The target is the Stage 0 sporulation protein A homolog from Lachnospiraceae bacterium.

Its sequence is: MRVLNVEDEPIKHHQIKSALNRMGITDIILAECENEAIISVLESIENNNPYDLIITDMQFPLSSNGTPDDDAGMKFIAELKEHNVDIPVIVCSSYRLRLPDVLGCVHYCPEKNDLWEEFRKLIVIKK

Our starting minibinder is: QRRRRLSKEELALIYFLAELASYLRMFRRRGEGISEAEYEDFLDFVESFARFLRKLARRMRRRRQ

In silico complex, binder last:
């Protein structure tokens, strides 16, 4: 299973990677801005090696070295839809969200929630 | 100083410090019995913390201008 994580906060990326590793998922690629994320997805499809899952935050920079944009996650999801990308998306946000057209939304709250438990609910692994 | 709420940077630092404490407790309990996966997870933590500190330093430089 090959996963793209779109996240600009290093502790959150580490915690997500650690949770996925406990599930046996180790092929994890990071994108820290919207531009990197969409290019990575489209290249994966063009190279006939598409991601099996996308995990995305909602707030991150649109471009490298930019400041976080509050709408970046929604722009990214909309752009995936515009390109007819059929890869499951999980949103991992500090806000409790319900969104259409995604596999699910995980509330990122390390003091209350275990990311491993949350991802287990949404991710079906076939080994 | 009367800070009512933690900034995103302060909260991230608290999360990093909590994770560090957790790793140190694990090393103390397990000693030489830690697995390769646990070791690699710790190395990833170290790399992530360094990235956080580098980002913080860059932001501090921008504010001083």
């Amino acid at each position: 299973m090959r996963v793209l994580n779109v996240e600009d906060e290093p502790i959150k990326h580490h915690q997500i990677k650690s949770a996925l590793n406990r599930m046996g998922i180790t092929d994890i690629i990071l994108a820290e801005c919207e531009n990197e994320a969409i290019i990575s997805v489209l290249e994966s499809i063009e190279n006939n090696n598409p991601y099996d899952l996308i995990i995305t935050d909602m707030q991150f920079p649109l471009s490298s070295n930019g400041t976080p944009d509050d709408d970046a996650g929604m722009k990214f999801i909309a752009e995936l839809k515009e390109h007819n990308v059929d890869i499951p998306v999980i949103v991992c946000s500090s806000y409790r969200l319900r969104l259409p057209d995604v596999l699910g939304c995980v509330h990122y709250c390390p003091e209350k929630n275990d990311l491993w438990e949350e991802f287990r609910k949404l991710i079906v692994i076939k080994k | 100083q009367r800070r009512r709420r933690l900034s995103k940077e302060e909260l991230a630092l608290i999360y990093f410090l909590a994770e560090l404490a957790s790793y140190l407790r694990m090393f103390r309990r397990r000693g030489e019995g830690i697995s390769e996966a646990e070791y690699e997870d710790f190395l990833d933590f170290v790399e992530s913390f360094a990235r956080f500190l580098r980002k913080l330093a860059r932001r501090m430089r921008r504010r001083r201008q």

Every structure and binding effect here is predicted by computer, not measured.

Trial 1 places Q1S, K8R and A12S in the starting design, and predicted binding shifts favorably. Where K8 only grazes the target's Q59, R8 forms salt bridges with its D8 and E9 and rests against P68. S12 adds a hydrogen bond to that same E9, which alanine's side chain cannot make. Position 1 has no lasting contact either way, so the gain probably comes from this acidic patch. We keep all three replacements in our template, the best design so far.

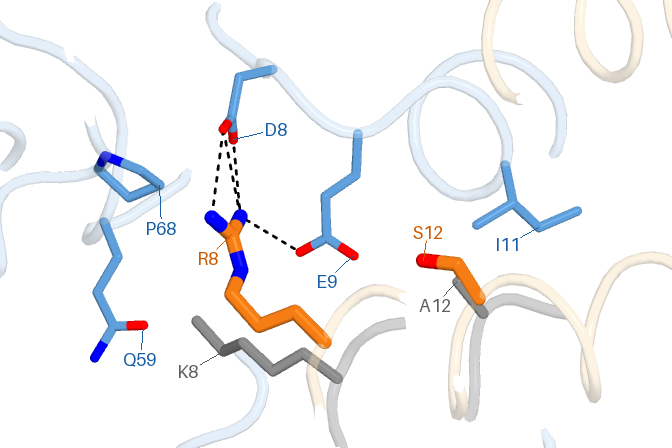
K8R and A12S, with old side chains in gray, new ones in orange, and the target's D8, E9, I11, Q59 and P68 in blue. These views use one predicted model apiece and draw its polar contacts as dashes; only those that persist from model to model count as bonds in the text.

In trial 2, the modelled interface after R8N, D41S, D44E and F45H is plausibly far less stable. No reliable bound structure emerges, so we reason from the template. Neutral asparagine cannot keep the salt bridges of R8, and the other replacements alter the residues that hold the target's H14, K17 and S18.

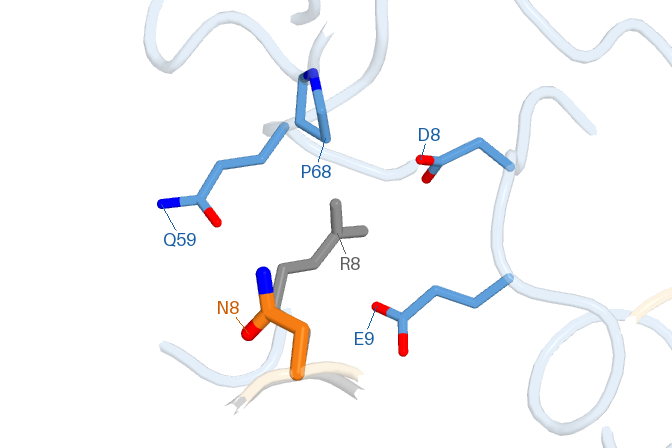
R8N, laid onto the template's pose, near the target's D8 and E9.

For trial 3, swap in R8M, F16Y and E19I, and we get a much weaker predicted binder with no dependable placement. Methionine has length but no charge, isoleucine cannot copy the hydrogen bond from E19 to the target's Q15, and tyrosine brings a hydroxyl toward the target's nonpolar P10 and I11. Any of these could contribute.

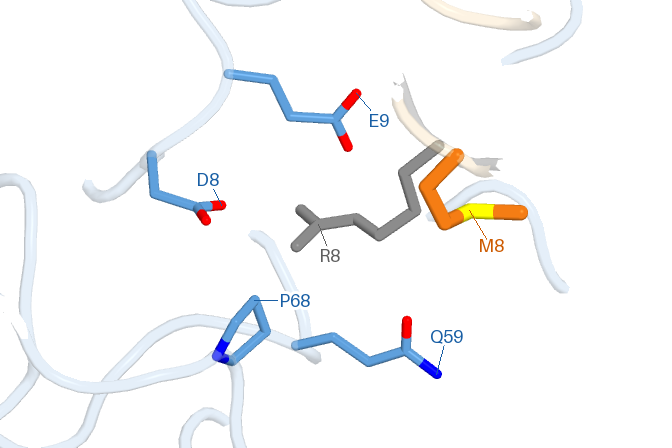
R8M, overlaid on the template's pose, beside the target's D8, E9 and P68.

Carrying E19A, D41G and F45R in trial 4, the binder is expected to attach much less firmly. Its position is uncertain, but the side chains that bond to the target's Q15 and S18 are gone. Glycine may also loosen the binder's second helix, and arginine puts a charge where phenylalanine lay against the target's H14.

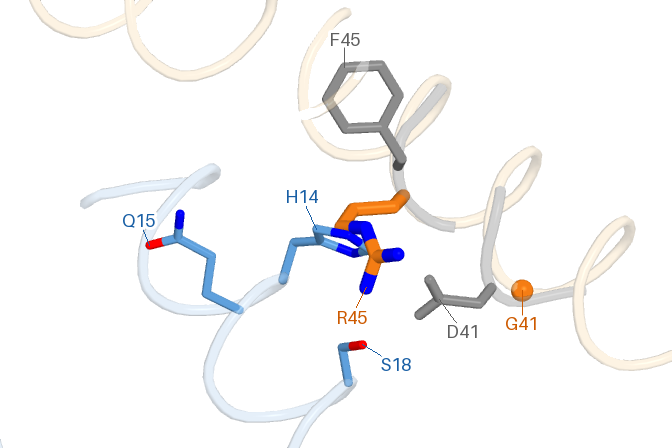
F45R and D41G, set on the template's pose, with the target's H14, Q15 and S18.

Should the binder carry Y23N, S48V and K55F, as in trial 5, its computed affinity falls sharply. In the template, Y23 bonds to the target's H14, S48 nestles against its P10 and H14, and K55 reaches its E32 and the backbone of D8. We have no trustworthy new structure, but phenylalanine can make neither of lysine's polar links, and branched valine may fit poorly.

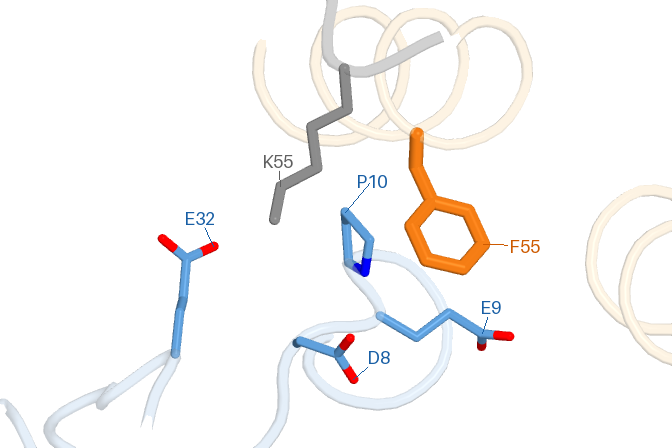
K55F beside the target's D8, P10 and E32.

Trial 6's variant, with E19A, I34A and F45L, is seemingly about as good a binder when modelled with the target. A19 gives up the hydrogen bond to the target's Q15, L45 still leans on its H14, and position 34 stays out of steady contact. The binder's F49 now meets the target's I11, while Y15, F16 and D44 lose some packing. Gains and losses may cancel, and the template stands.

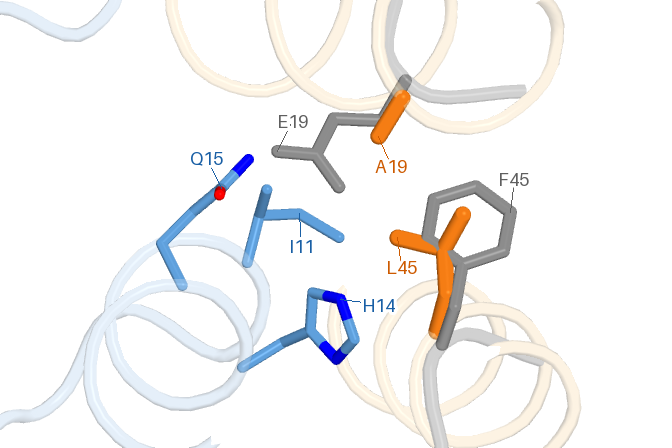
F45L and E19A with the target's I11, H14 and Q15.

Trial 7 places R8H, E19R and R51K in the template, and predicted binding shifts very unfavorably, leaving the complex ill defined. Histidine, short and mostly neutral, is probably a poor partner for the target's D8 and E9. Meanwhile, position 19 reverses its charge, and lysine replaces an arginine that lay along the target's P10.

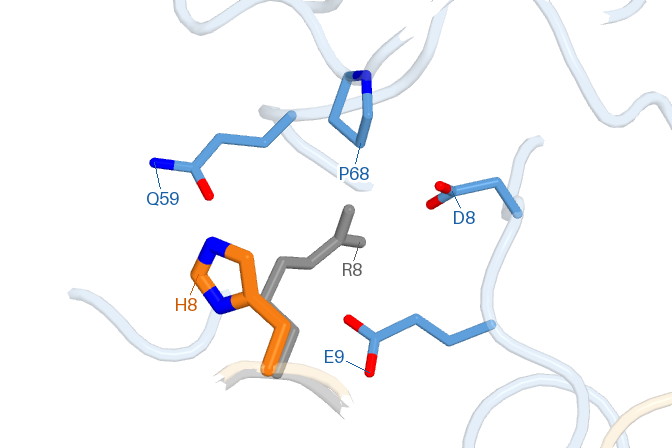
R8H, superimposed on the template's pose, near the target's D8 and E9.

In trial 8, the computed interface after E19L, D44T and F52I is plausibly much less stable. With no settled structure, we can only infer why. Threonine cannot keep the salt bridge from D44 to the target's K17, leucine cannot bond to its Q15, and isoleucine takes an aromatic face away from its P10.

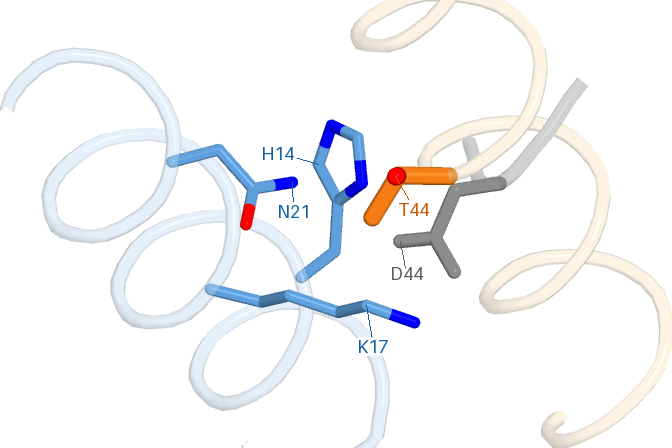
D44T with the target's H14, K17 and N21.

For trial 9, swap in R3Y, E10Q, Y23F and F45L, and the design ends up a stronger predicted binder. Binder positions 3 and 10 make no lasting contact, and F23 actually loses tyrosine's hydrogen bond to the target's H14. L45 stays against that histidine, and, as in trial 6, F49 gains contact with the target's I11 while Y15, F16 and D44 shed some packing. Perhaps the smaller leucine lets the helices settle differently, though the contacts don't fully explain the gain. All four replacements join the template.

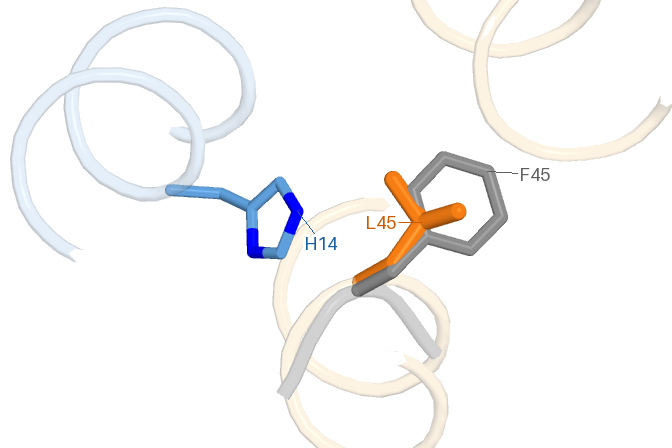
F45L beside the target's H14.

Carrying D44E, L45W, F52L and R62Y in trial 10, the binder is predicted to attach far less firmly, in no clear orientation. Longer glutamate and bulky tryptophan may crowd the target's H14, while leucine offers its P10 less surface than phenylalanine does. R62 only skims the target's N65 and T67, making it a less likely cause.

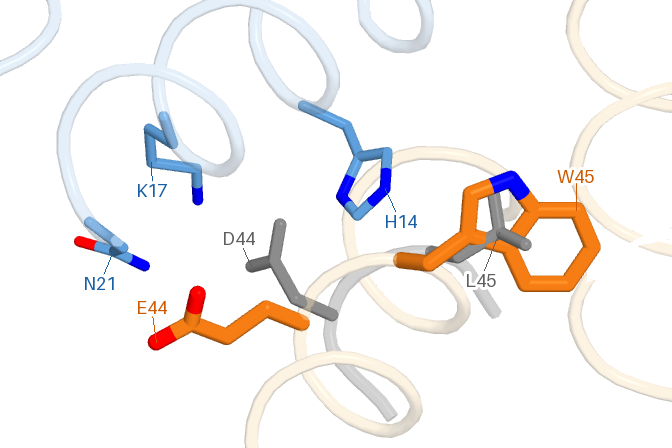
D44E and L45W, laid onto the template's pose, with the target's H14, K17 and N21.

Should the binder carry R8Y, F49W and R51K, as in trial 11, its expected affinity drops steeply. In the current template, R8 pairs with the target's E9, R51 pairs with its E32, and F49 sits against its I11. The variant cannot be placed reliably, but the lost charge at 8 and extra bulk at 49 are reasonable suspects.

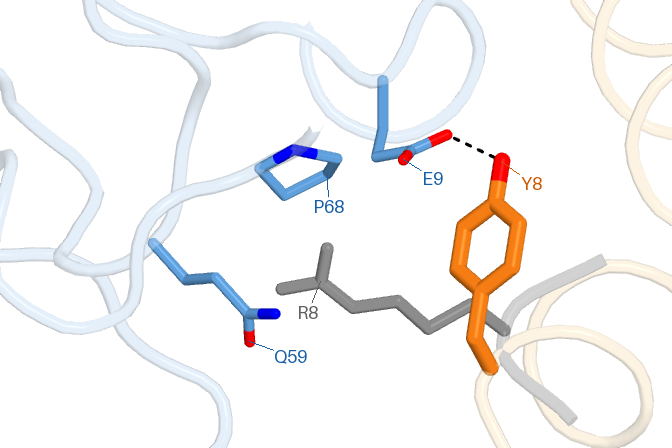
R8Y near the target's E9, Q59 and P68.

Trial 12's variant, with Y15M, D41N and D44S, appears to be a far weaker binder in the modelled complex. M15 touches the target's Q15, Y108 and P110 but loses tyrosine's packing and hydrogen bond with E111. N41 still bonds to the target's S18, and S44 to its H14 and K17, yet the salt bridge to K17 is gone. Keeping most of the same neighbors, it seems, does not make up for a missing ring, hydroxyl or charge.

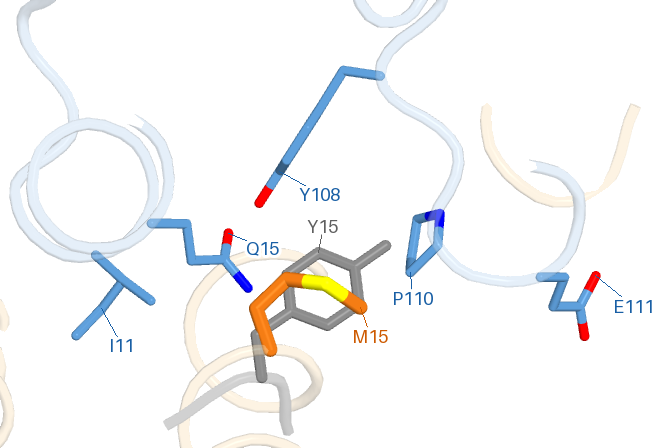
Y15M among the target's Q15, Y108, P110 and E111.

Trial 13 places R8Q, E19F, S48A and R59S in the template, and computed binding shifts unfavorably. Q8 and F19 let go of the target's E9 and Q15, and S59 loses a faint touch on its P68. A48 fits against the target's P10 and H14, but the binder moves, and Y15 trades the target's E111 for I11. The lost polar links probably outweigh the new contacts.

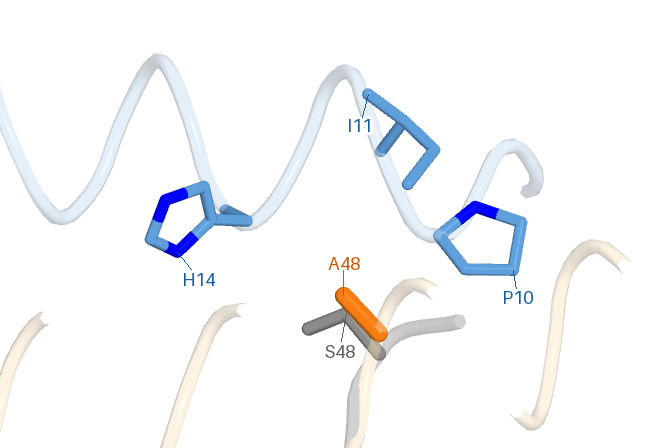
S48A with the target's P10, I11 and H14.

In trial 14, the predicted interface after R8F, E19R, S48T and F52L is plausibly far less stable, and its geometry is unresolved. Phenylalanine cannot pair with the target's E9, the charge facing its Q15 flips, and side chains around its P10 change shape. We cannot separate these effects.

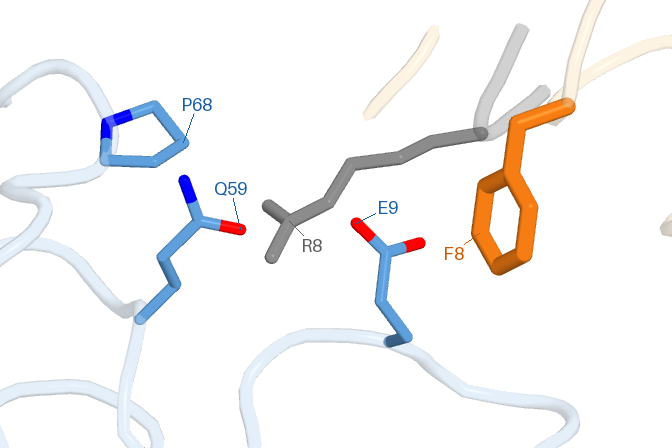
R8F beside the target's E9, Q59 and P68.

For trial 15, swap in L45F, K55L and R62K, and we have a much weaker binder by prediction. L55 loses the salt bridge to the target's E32 and hardly reaches its P10. With phenylalanine back at 45, still against the target's H14, F49 parts from the target's I11, which fits our reading of leucine's role. Both losses probably matter more than the glancing contacts lost at 62.

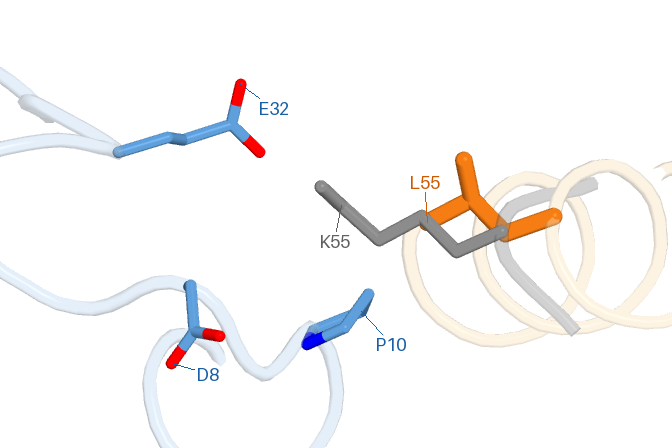
K55L near the target's D8, P10 and E32.

Carrying R8T, Y15T and L45Q in trial 16, the binder is expected to hold on much less firmly. No convincing arrangement emerges. Threonine lacks the charge for the target's E9 and probably the reach for its Y108, P110 and E111, while glutamine makes a nonpolar contact with its H14 polar.

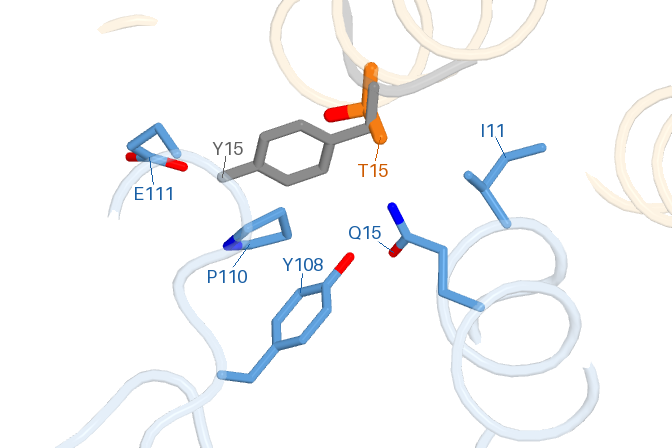
Y15T, overlaid on the template's pose, with the target's Y108, P110 and E111.

Should the binder carry R8E, Y15S, L45M and R62H, as in trial 17, its predicted affinity falls a long way. E8 puts a negative charge close to the target's E9, where repulsion is likely. Little S15 bonds to the target's Q15 instead of reaching its Y108, P110 and E111. M45 touches the target's I11 and H14, and H62 makes no stable contact. The binder also shifts, pulling F16 and F52 off the target's I11 and P10.

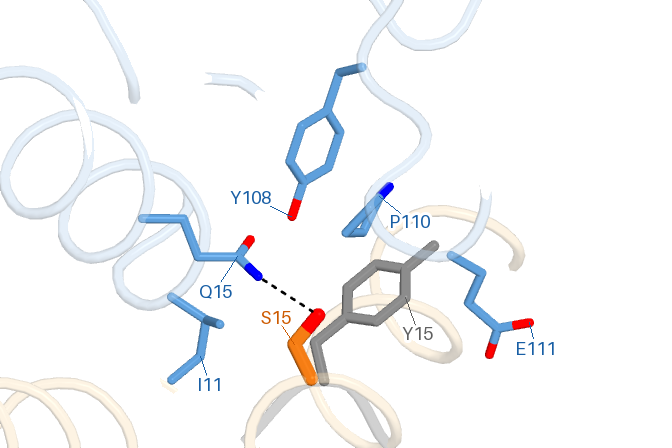
Y15S with the target's Q15, Y108, P110 and E111.

The best design overall is therefore that of trial 9, which carries Q1S, R3Y, K8R, E10Q, A12S, Y23F and F45L and is predicted to bind better than the start.

Its sequence is: SRYRRLSREQLSLIYFLAELASFLRMFRRRGEGISEAEYEDFLDLVESFARFLRKLARRMRRRRQ

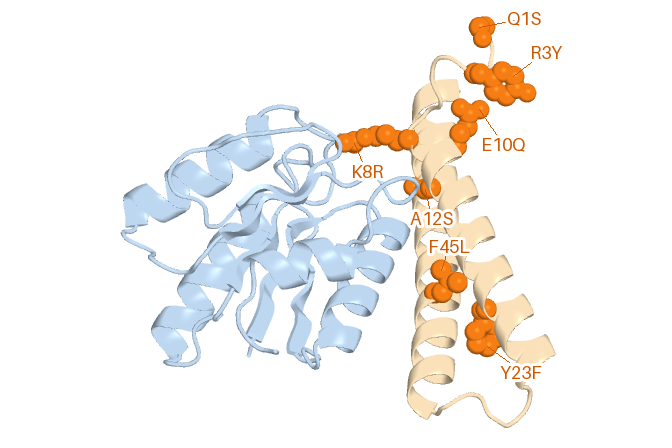
The whole final complex, with the target in pale blue, the binder in pale orange, and side chains that differ from the start as orange spheres.

So what does this target want? The predictions favor a nonpolar center ringed by matched charges and hydrogen bonds, although the replacements always come in groups, so each position's role is an inference. At the center, the binder's F16 and F49 cover the target's I11, F52 and a small residue at 48 meet its P10, and a medium-sized hydrophobic residue, L45, lies against its H14.

Around that center, the first helix does best with R8 and S12 facing the target's E9, and Y15 reaching its Y108, P110 and E111. The second does best with D41 at the target's S18, D44 at its H14 and K17, and long, positive R51 and K55 running past its P10 to E32. The hydrogen bonds from the binder's E19 and Y23 look more negotiable. What the predictions disfavor is removing or reversing the charges at binder positions 8, 44 and 55, giving up the tyrosine at 15 or the ring at 52, and putting a polar or oversized side chain at 45.